# Reading an antibody interface with a Streptomyces thioredoxin family protein

The starting design is an antibody Fv whose heavy and light chains sit against a thioredoxin family protein from Streptomyces, mainly along a loop rich in prolines and charged residues.

Target: MELTVLVVPECPHTAPLRERLTRVLQGCTDVTVTWREVTDPEEAERLGMHGSPTLLVDGADPFARPDEEPSLSCRVLGLPSPDRLRRALARPDRP

Starting design: VH: QVQLVQSGAEVKKPGASVKVSCRASGYTFTDYFISWVRQAPGQGLEWMGWIYPRFDDPDYSQKLQGRVTMTTDTSTNTVYMELRTLQSDDTAVYYCARQEVSSGLISKDDRKEVWGQGTTVTVSS VL: DVVMTQSPLSLPVTLGQPASISCRSSQSLVDNNGNNKLNWFQQGPGQSPRRLIYKASVRESGVPDRFSGSGSGTDFTLKISRVEAEDVGVYYCMQSLQNPETFGGGTKVEIK

Here is the predicted structure of the unmutated complex.
């Protein structure tokens, strides 16, 4: 399972999310986490970034809403709860 | 071509449940949300909720919380909407609709919101 | 709940003339990203609804450019620059900012 976390520079949510992910992922050995700093609006669009931070689980945002537009805004959401994170990570989509 | 095909009309008694299916074709089922909207006779539109099939994760209208369940079957590309404890004011046409997830990789034509044909549910004693 | 108020409720229009429909929300529809979460739908007689406009002003794919949306915050407008016979039906605005998502009461457009 690949996790990608998209953030903008100096977003105040980056450090708290990193800490929460570390706790939730304790004991997980089959998870790769990549943190990616995004400053380019075209890159945000290509990646499906919905503000900062955006968590992608195998390239999809489990916390997205319908018709949500790409965004570099750092004031969109607070952090997902540990329980929401565990649910999103426990049930990856199967093609 | 993108299609949503819904199950046929249903007649129910008060207190029963109904399960409406919405079968998707012509696109990657897990890449889009499915929303449900109903329309009582002679009335406007009412949002019921949506589900993200990739994560089997629904969001229900607070008015219907506890009475509605949305599920997916990725083997048949089908979303089900179940409404329980039916009353006469649940009589309506029920629509499913496809909504995009912003990924930046989906073409403009693939972003189009597409609707099912509607399913009439009649609740009468 | 966010209350959506449309005006007029009925709009008889001469073929080829412009039409304008107003929608007002009980609270701002601007999300944390600065987008107006306001949509416009059209429902022809006996047909399923279809989305015309999202984010207040962005046309859905395949929607003719005679349809345009404008406004921000709480006040929004749908315009049809030249009404055609196929434009007959009921038009709904809808906010997608908050659960429950809510529709306006509808505006019936008909050719007089």
């Amino acid at each position: 399972m690949e996790l990608t976390v998209l953030v903008v520079p100096e977003c105040p949510h980056t450090a708290p999310l990193r800490e929460r992910l570390t706790r939730v992922l304790q004991g997980c050995t089959d998870v790769t986490v990549t943190w990616r700093e995004v400053t380019d609006p075209e890159e945000a669009e290509r990646l499906g970034m919905h503000g900062s931070p955006t968590l992608l689980v195998d390239g999809a945002d489990p916390f997205a809403r319908p018709d949500e537009e790409p965004s570099l805004s750092c004031r969109v959401l607070g952090l997902p709860s540990p329980d929401r994170l565990r649910r999103a990570l426990a049930r990856p989509d199967r093609p | 071509q993108v299609q949503l095909v819904q199950s046929g009309a249903e007649v129910k008694k008060p207190g029963a449940s109904v399960k409406v299916s919405c079968r998707a074709s012509g696109y990657t089922f897990t890449d889009y949300f499915i929303s449900w909207v109903r329309q009582a006779p002679g009335q406007g539109l009412e949002w019921m909720g949506w589900i993200y099939p990739r994560f089997d994760d629904p969001d229900y209208s607070q008015k219907l919380q506890g009475r509605v369940t949305m599920t997916t079957d990725t083997s048949t590309n089908t979303v089900y909407m179940e409404l329980r404890t039916l009353q006469s004011d649940d009589t309506a046409v029920y629509y499913c609709a496809r909504q995009e997830v912003s990924s930046g990789l989906i073409s403009k034509d693939d972003r189009k919101e597409v609707w099912g044909q509607g399913t009439t549910v009649t609740v009468s004693s | 709940d966010v209350v959506m108020t449309q005006s007029p409720l009925s709009l008889p229009v001469t073929l080829g003339q412009p039409a304008s429909i107003s929608c007002r929300s009980s609270q701002s529809l601007v999300d944390n990203n600065g987008n107006n979460k306001l949509n416009w739908f059209q429902q022809g007689p006996g047909q399923s609804p279809r989305r015309l406009i999202y984010k207040a002003s962005v046309r859905e794919s395949g929607v003719p450019d005679r349809f345009s949306g404008s406004g921000s915050g709480t006040d929004f407008t749908l315009k049809i620059s030249r009404v055609e016979a196929e434009d007959v039906g009921v038009y709904y605005c809808m906010q997608s900012l908050q659960n429950p998502e809510t529709f306006g009461g509808g505006t019936k457009v008909e050719i007089k």

Heavy-chain aromatics rest against the target from V57 to P66, while light-chain charges pair with target R65, D67 and E69. Residues marked heavy or light belong to the antibody, and each chain is numbered sequentially. All structures and binding effects here are computed, not measured. Each round tests a mutation on the current lead, the best design so far.

## Heavy R54G

Heavy R54, in CDR-H2, touches target A60 and forms a salt bridge with D93. How would you rate a change to glycine?

Harmful, the prediction says, so the starting design stays. No reliable pose emerges, but glycine has no side chain to keep those contacts.

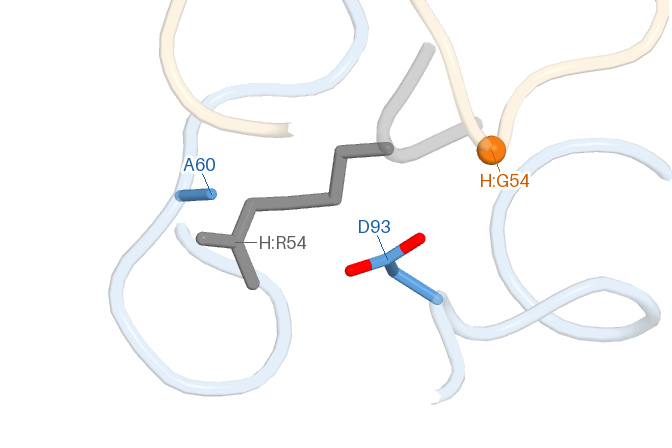
Heavy R54G overlaid on the earlier pose, with the old side chain gray, the new residue orange, and target A60 and D93 blue. These views use one predicted model apiece and draw its polar contacts as dashes; the text goes by what most predictions agree on, which may be fewer bonds.

## Light K37R

Light K37, in CDR-L1, only grazes target P66 and D67. What does arginine do for binding?

Improves it, as modelled, and the mutation is kept. Arginine hydrogen-bonds to the backbone of P66 and D67. Its longer reach seems to outweigh sitting near the target's positive R65.

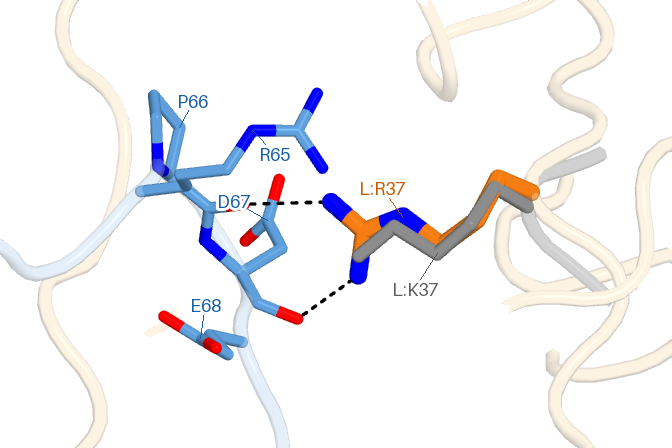
Light K37R with target R65, P66, D67 and E68.

## Heavy F33L

Heavy F33, in CDR-H1, lies against target A64, R65 and P66. Tighter or looser with leucine?

Much looser, by prediction. The variant cannot be placed with confidence, so we can only suspect that leucine covers this stretch less well than a flat ring.

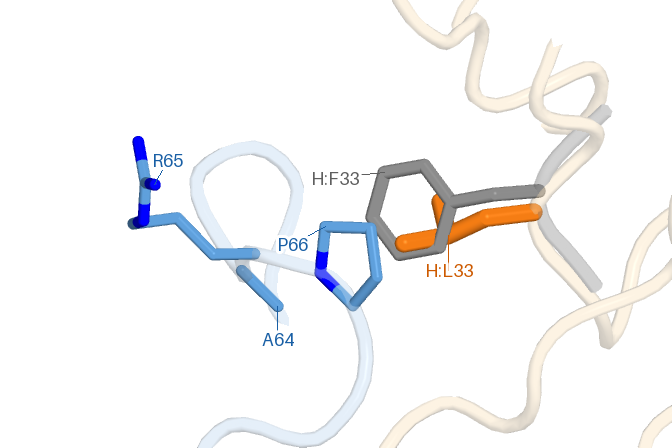
Heavy F33L with target A64, R65 and P66.

## Light E101Y

Light E101, in CDR-L3, forms a salt bridge with target R65. How does tyrosine rate?

Most likely neutral for predicted binding, and glutamate stays. Tyrosine hydrogen-bonds to R65, perhaps standing in for the charge pair, while heavy S102 and L105 gain contact with target P70 and G59, respectively.

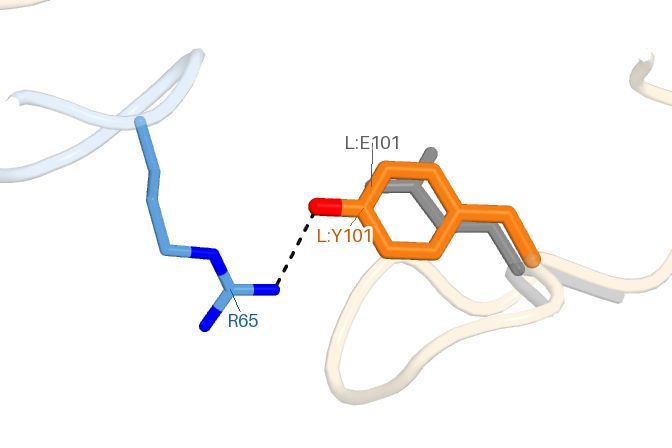
Light E101Y with target R65.

## Heavy R54G, revisited

In the current lead, heavy R54 hydrogen-bonds to the target's D58 backbone and touches A60 and the similarly charged R94. What does glycine do now?

It sharply impairs predicted binding. Again there is no dependable pose. Lost contacts or a floppier CDR-H2 may outweigh any relief from repulsion.

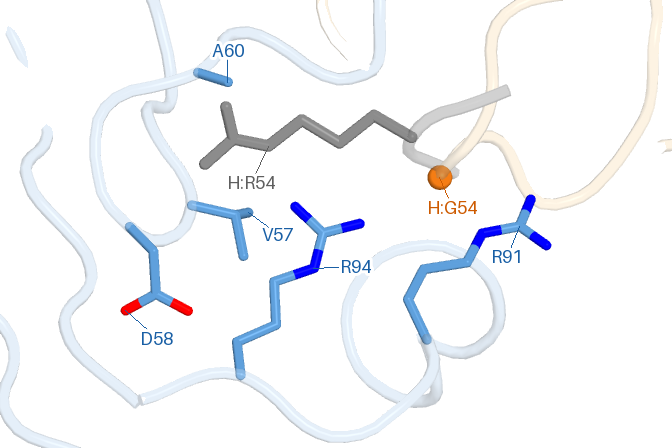
Heavy R54G overlaid on the earlier pose, with target D58, A60 and R94.

## Heavy Y52H

Heavy Y52, in CDR-H2, just brushes target A60, D61 and P62. Tighter or looser with histidine?

Looser, the model suggests, so tyrosine stays. The variant's placement is uncertain, and such faint contacts do not explain the loss.

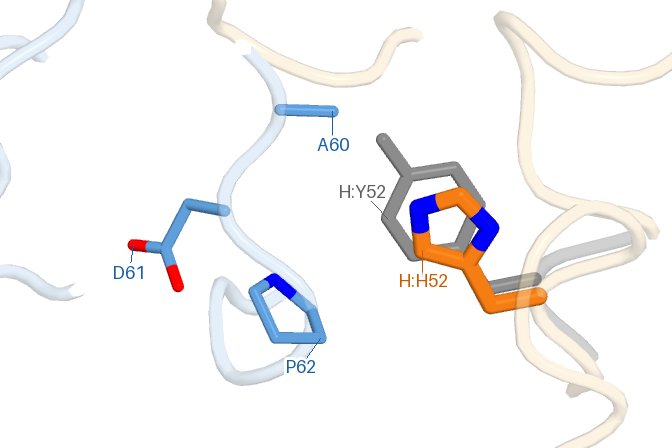
Heavy Y52H with target A60, D61 and P62.

## Heavy E100W

Heavy E100, in CDR-H3, shares a backbone hydrogen bond with target D67, their negative side chains close together. How would you rate tryptophan?

Highly beneficial, by prediction, and this becomes the current lead. Tryptophan keeps the backbone bond and rests against D67, plausibly replacing repulsion with packing. Heavy V101 and S102 gain contacts along target E68 and E69, although heavy R54 loses its bond to target D58, and light R37 its bond to D67.

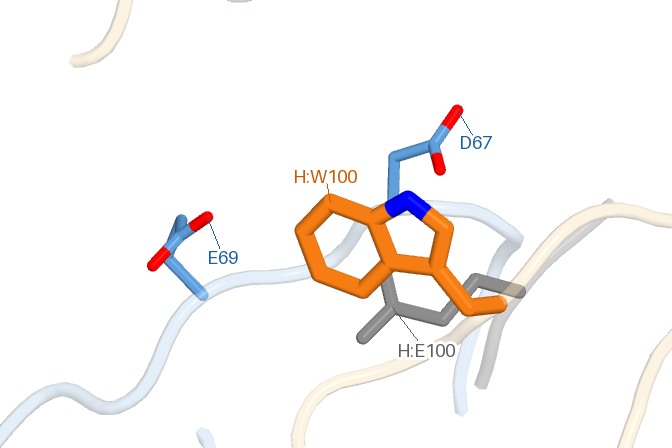
Heavy E100W with target D67 and E69.

## Light N33Y

Light N33, in CDR-L1, now only skims target E68, S71, S73 and R75. What does tyrosine do for binding?

Impairs it, as computed, so asparagine stays. Tyrosine hydrogen-bonds to the target's H50 backbone and presses on G51, S71 and S73. However, heavy V101 and K108 lose touch with target E68 and E45, so the bulk may unsettle CDR-H3.

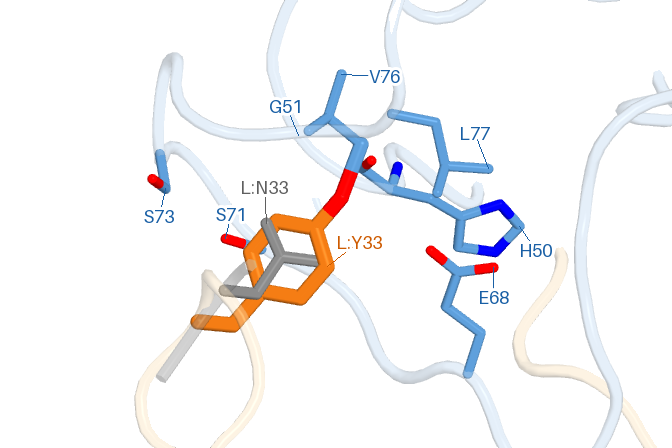
Light N33Y with target H50, G51, S71 and S73.

## Heavy F33L, revisited

Heavy F33 still spans target A64, R65 and P66. Tighter or looser with leucine in this background?

Looser in the model, and phenylalanine stays. Leucine reaches only P66. New contacts form elsewhere, but heavy V101 and S102 give up contacts with target E68 and E69. The ring's breadth probably helps seat the loop.

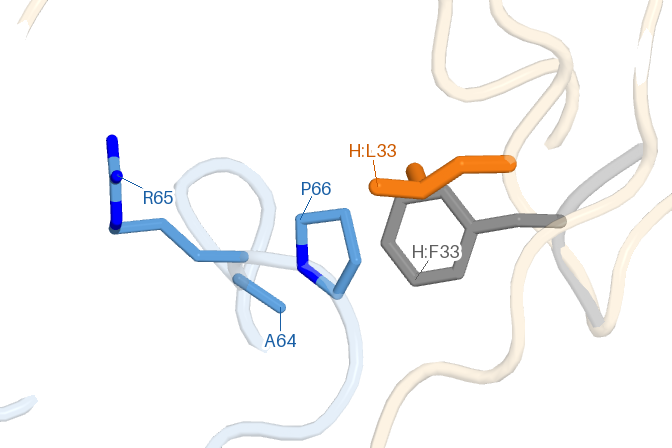
Heavy F33L beside target A64, R65 and P66.

## Light R37L

Light R37 hydrogen-bonds to the target's P66 backbone, near positive R65. How does leucine rate?

About neutral, by prediction, so arginine remains. Leucine makes no lasting target contact. As CDR-H3's contacts shift, heavy R111 takes hold of target D67, which may compensate for a side chain that helped earlier.

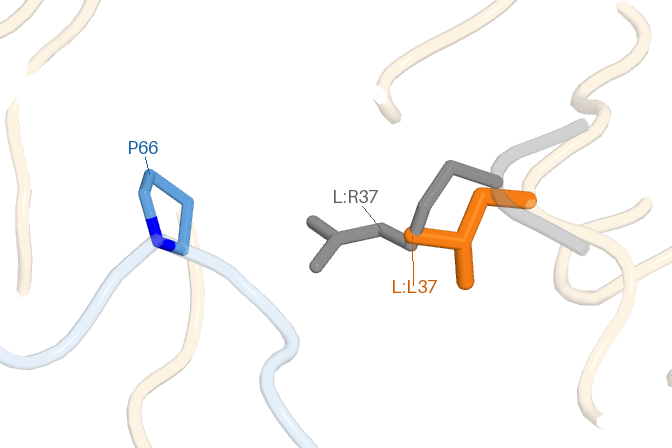
Light R37L with target P66.

## Heavy W100N

Heavy W100 lies against target D67 and bonds to its backbone. What does asparagine do?

It weakens predicted binding, and tryptophan stays. The backbone bond survives, but the packing goes, as do neighboring contacts with target E68. Since asparagine is also uncharged, tryptophan's advantage probably involves its broad surface as well as charge removal.

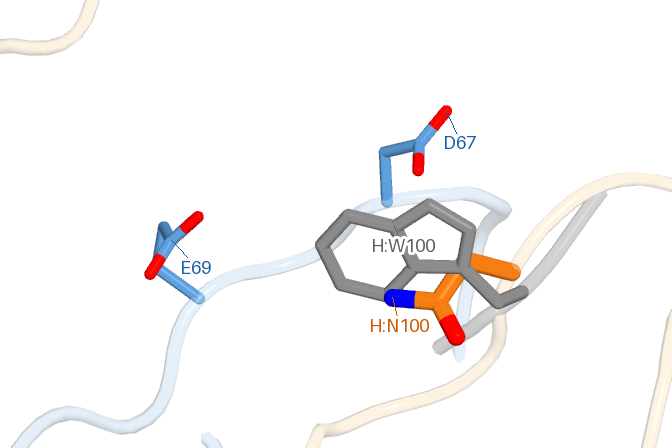
Heavy W100N with target D67 and E69.

## Light S96T

Light S96, in CDR-L3, hydrogen-bonds through its backbone to target R65. Tighter or looser with threonine?

Tighter, as predicted, and the mutation is carried forward. The local bond is unchanged. Elsewhere, heavy R111 gains salt bridges with target D67 and E69, while some heavy-chain contacts with target A60 and E68 fade. The extra methyl group may therefore act indirectly.

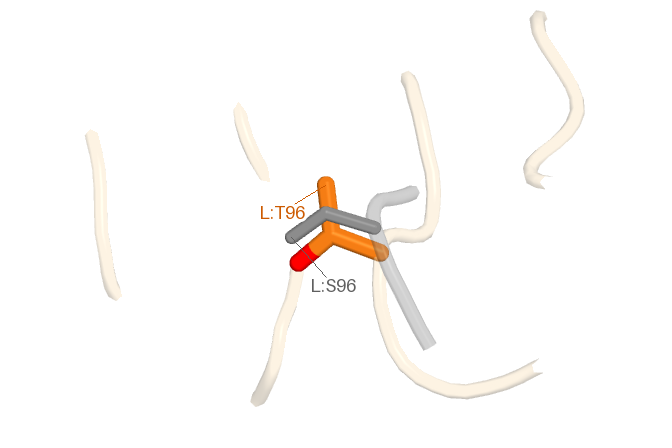
Light S96T, with no target residue close enough to draw.

## Light N35Y

Light N35, in CDR-L1, scarcely reaches target E69. How would you rate tyrosine?

Essentially neutral in the model, so it is not adopted. The ring settles against E69 and heavy F55 gains contact with target R91, but this extra packing apparently adds little.

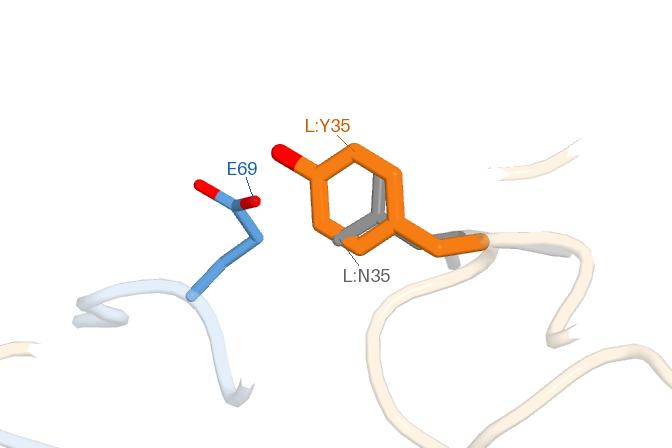
Light N35Y with target E69.

## Heavy Q99N

Heavy Q99, in CDR-H3, rests on target P66. What does the shorter asparagine do for binding?

Impairs it greatly, by prediction, so glutamine stays. The P66 contact persists, but heavy R111 loses its salt bridges to target D67 and E69, even as heavy S102 regains contacts nearby. Shortening the side chain may shift how CDR-H3 sits.

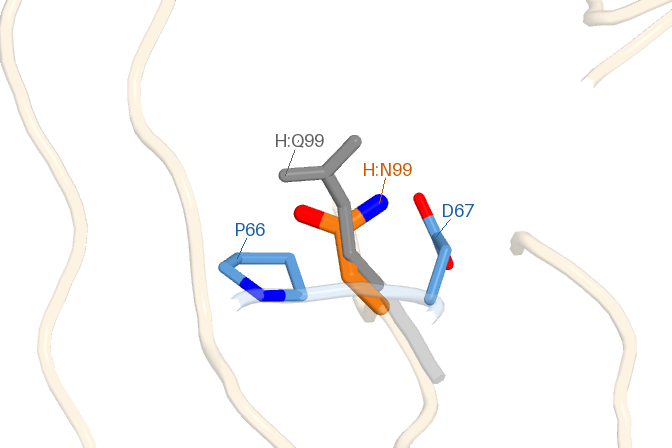
Heavy Q99N with target P66 and D67.

## Heavy R111K

Heavy R111, in CDR-H3, forms salt bridges with target D67 and E69 and hydrogen-bonds to D67's backbone. Tighter or looser with lysine?

Looser, as computed, and arginine stays. Lysine retains only the E69 bridge. Arginine's forked tip seems able to span both acidic residues in a way that lysine's amine cannot.

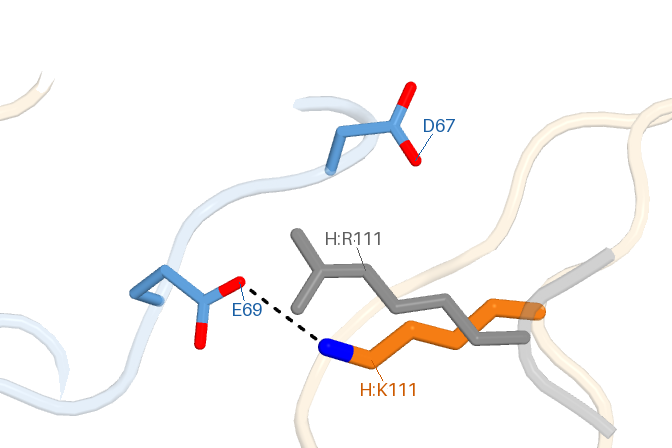
Heavy R111K with target D67 and E69.

## Heavy F55Q

Heavy F55, in CDR-H2, nestles against target V57, A60, D61 and P62. How does glutamine rate?

Very harmful to predicted binding, so phenylalanine stays. Glutamine still touches P62, hydrogen-bonds to D61's backbone, and bonds through its own backbone to target R91. These polar links apparently cannot replace a ring covering a largely nonpolar patch.

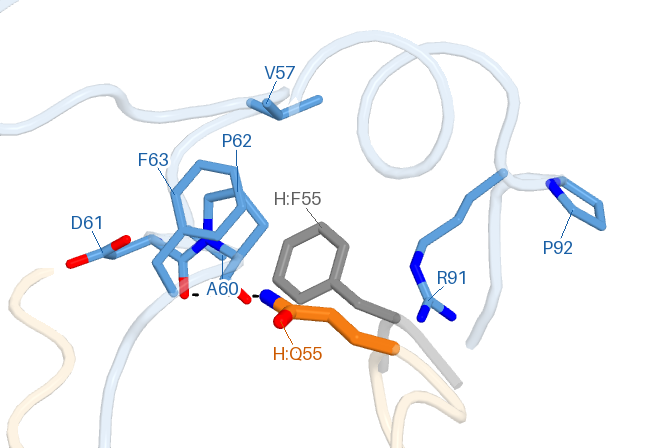
Heavy F55Q with target V57, A60, D61, P62 and R91.

## What this target wants

The best design carries light K37R + heavy E100W + light S96T. It is predicted to bind far better than the start, with moderate confidence in the modelled interface.

Final design: VH: QVQLVQSGAEVKKPGASVKVSCRASGYTFTDYFISWVRQAPGQGLEWMGWIYPRFDDPDYSQKLQGRVTMTTDTSTNTVYMELRTLQSDDTAVYYCARQWVSSGLISKDDRKEVWGQGTTVTVSS VL: DVVMTQSPLSLPVTLGQPASISCRSSQSLVDNNGNNRLNWFQQGPGQSPRRLIYKASVRESGVPDRFSGSGSGTDFTLKISRVEAEDVGVYYCMQTLQNPETFGGGTKVEIK

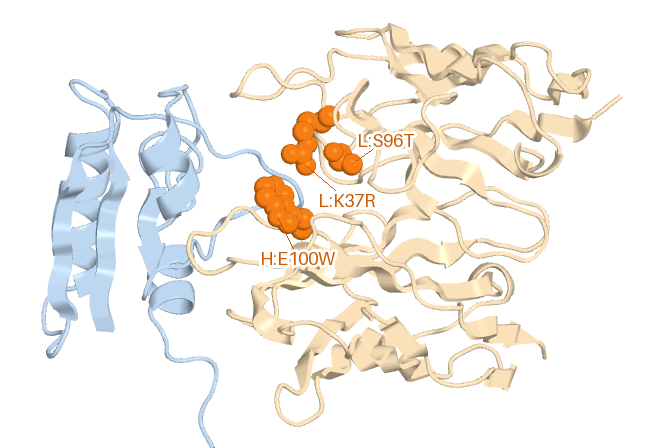
The final complex, with the target pale blue, the binder pale orange, and changed side chains as orange spheres.

The predictions favor broad aromatic surfaces along the target's loop: heavy F55 over target V57 and A60 to P62, heavy F33 and W50 around target R65 and P66, and heavy W100 against target D67. Beside target P66, heavy Q99 is preferred to a shorter amide.

They also favor positive partners for target D67 and E69, with arginine preferred to lysine at heavy 111. Light R51 and K55 add salt bridges there, though neither is varied. Light R37 helps but later appears replaceable, light T96 seems to help indirectly, and target R65 accepts glutamate or tyrosine at light 101.

The models argue against an acid facing target D67, smaller replacements for heavy F33, Y52, F55 or W100, glycine at heavy 54, and tyrosine at light 33. Extra local contacts alone do not assure better predicted binding, so check what each mutation does to the rest of the interface.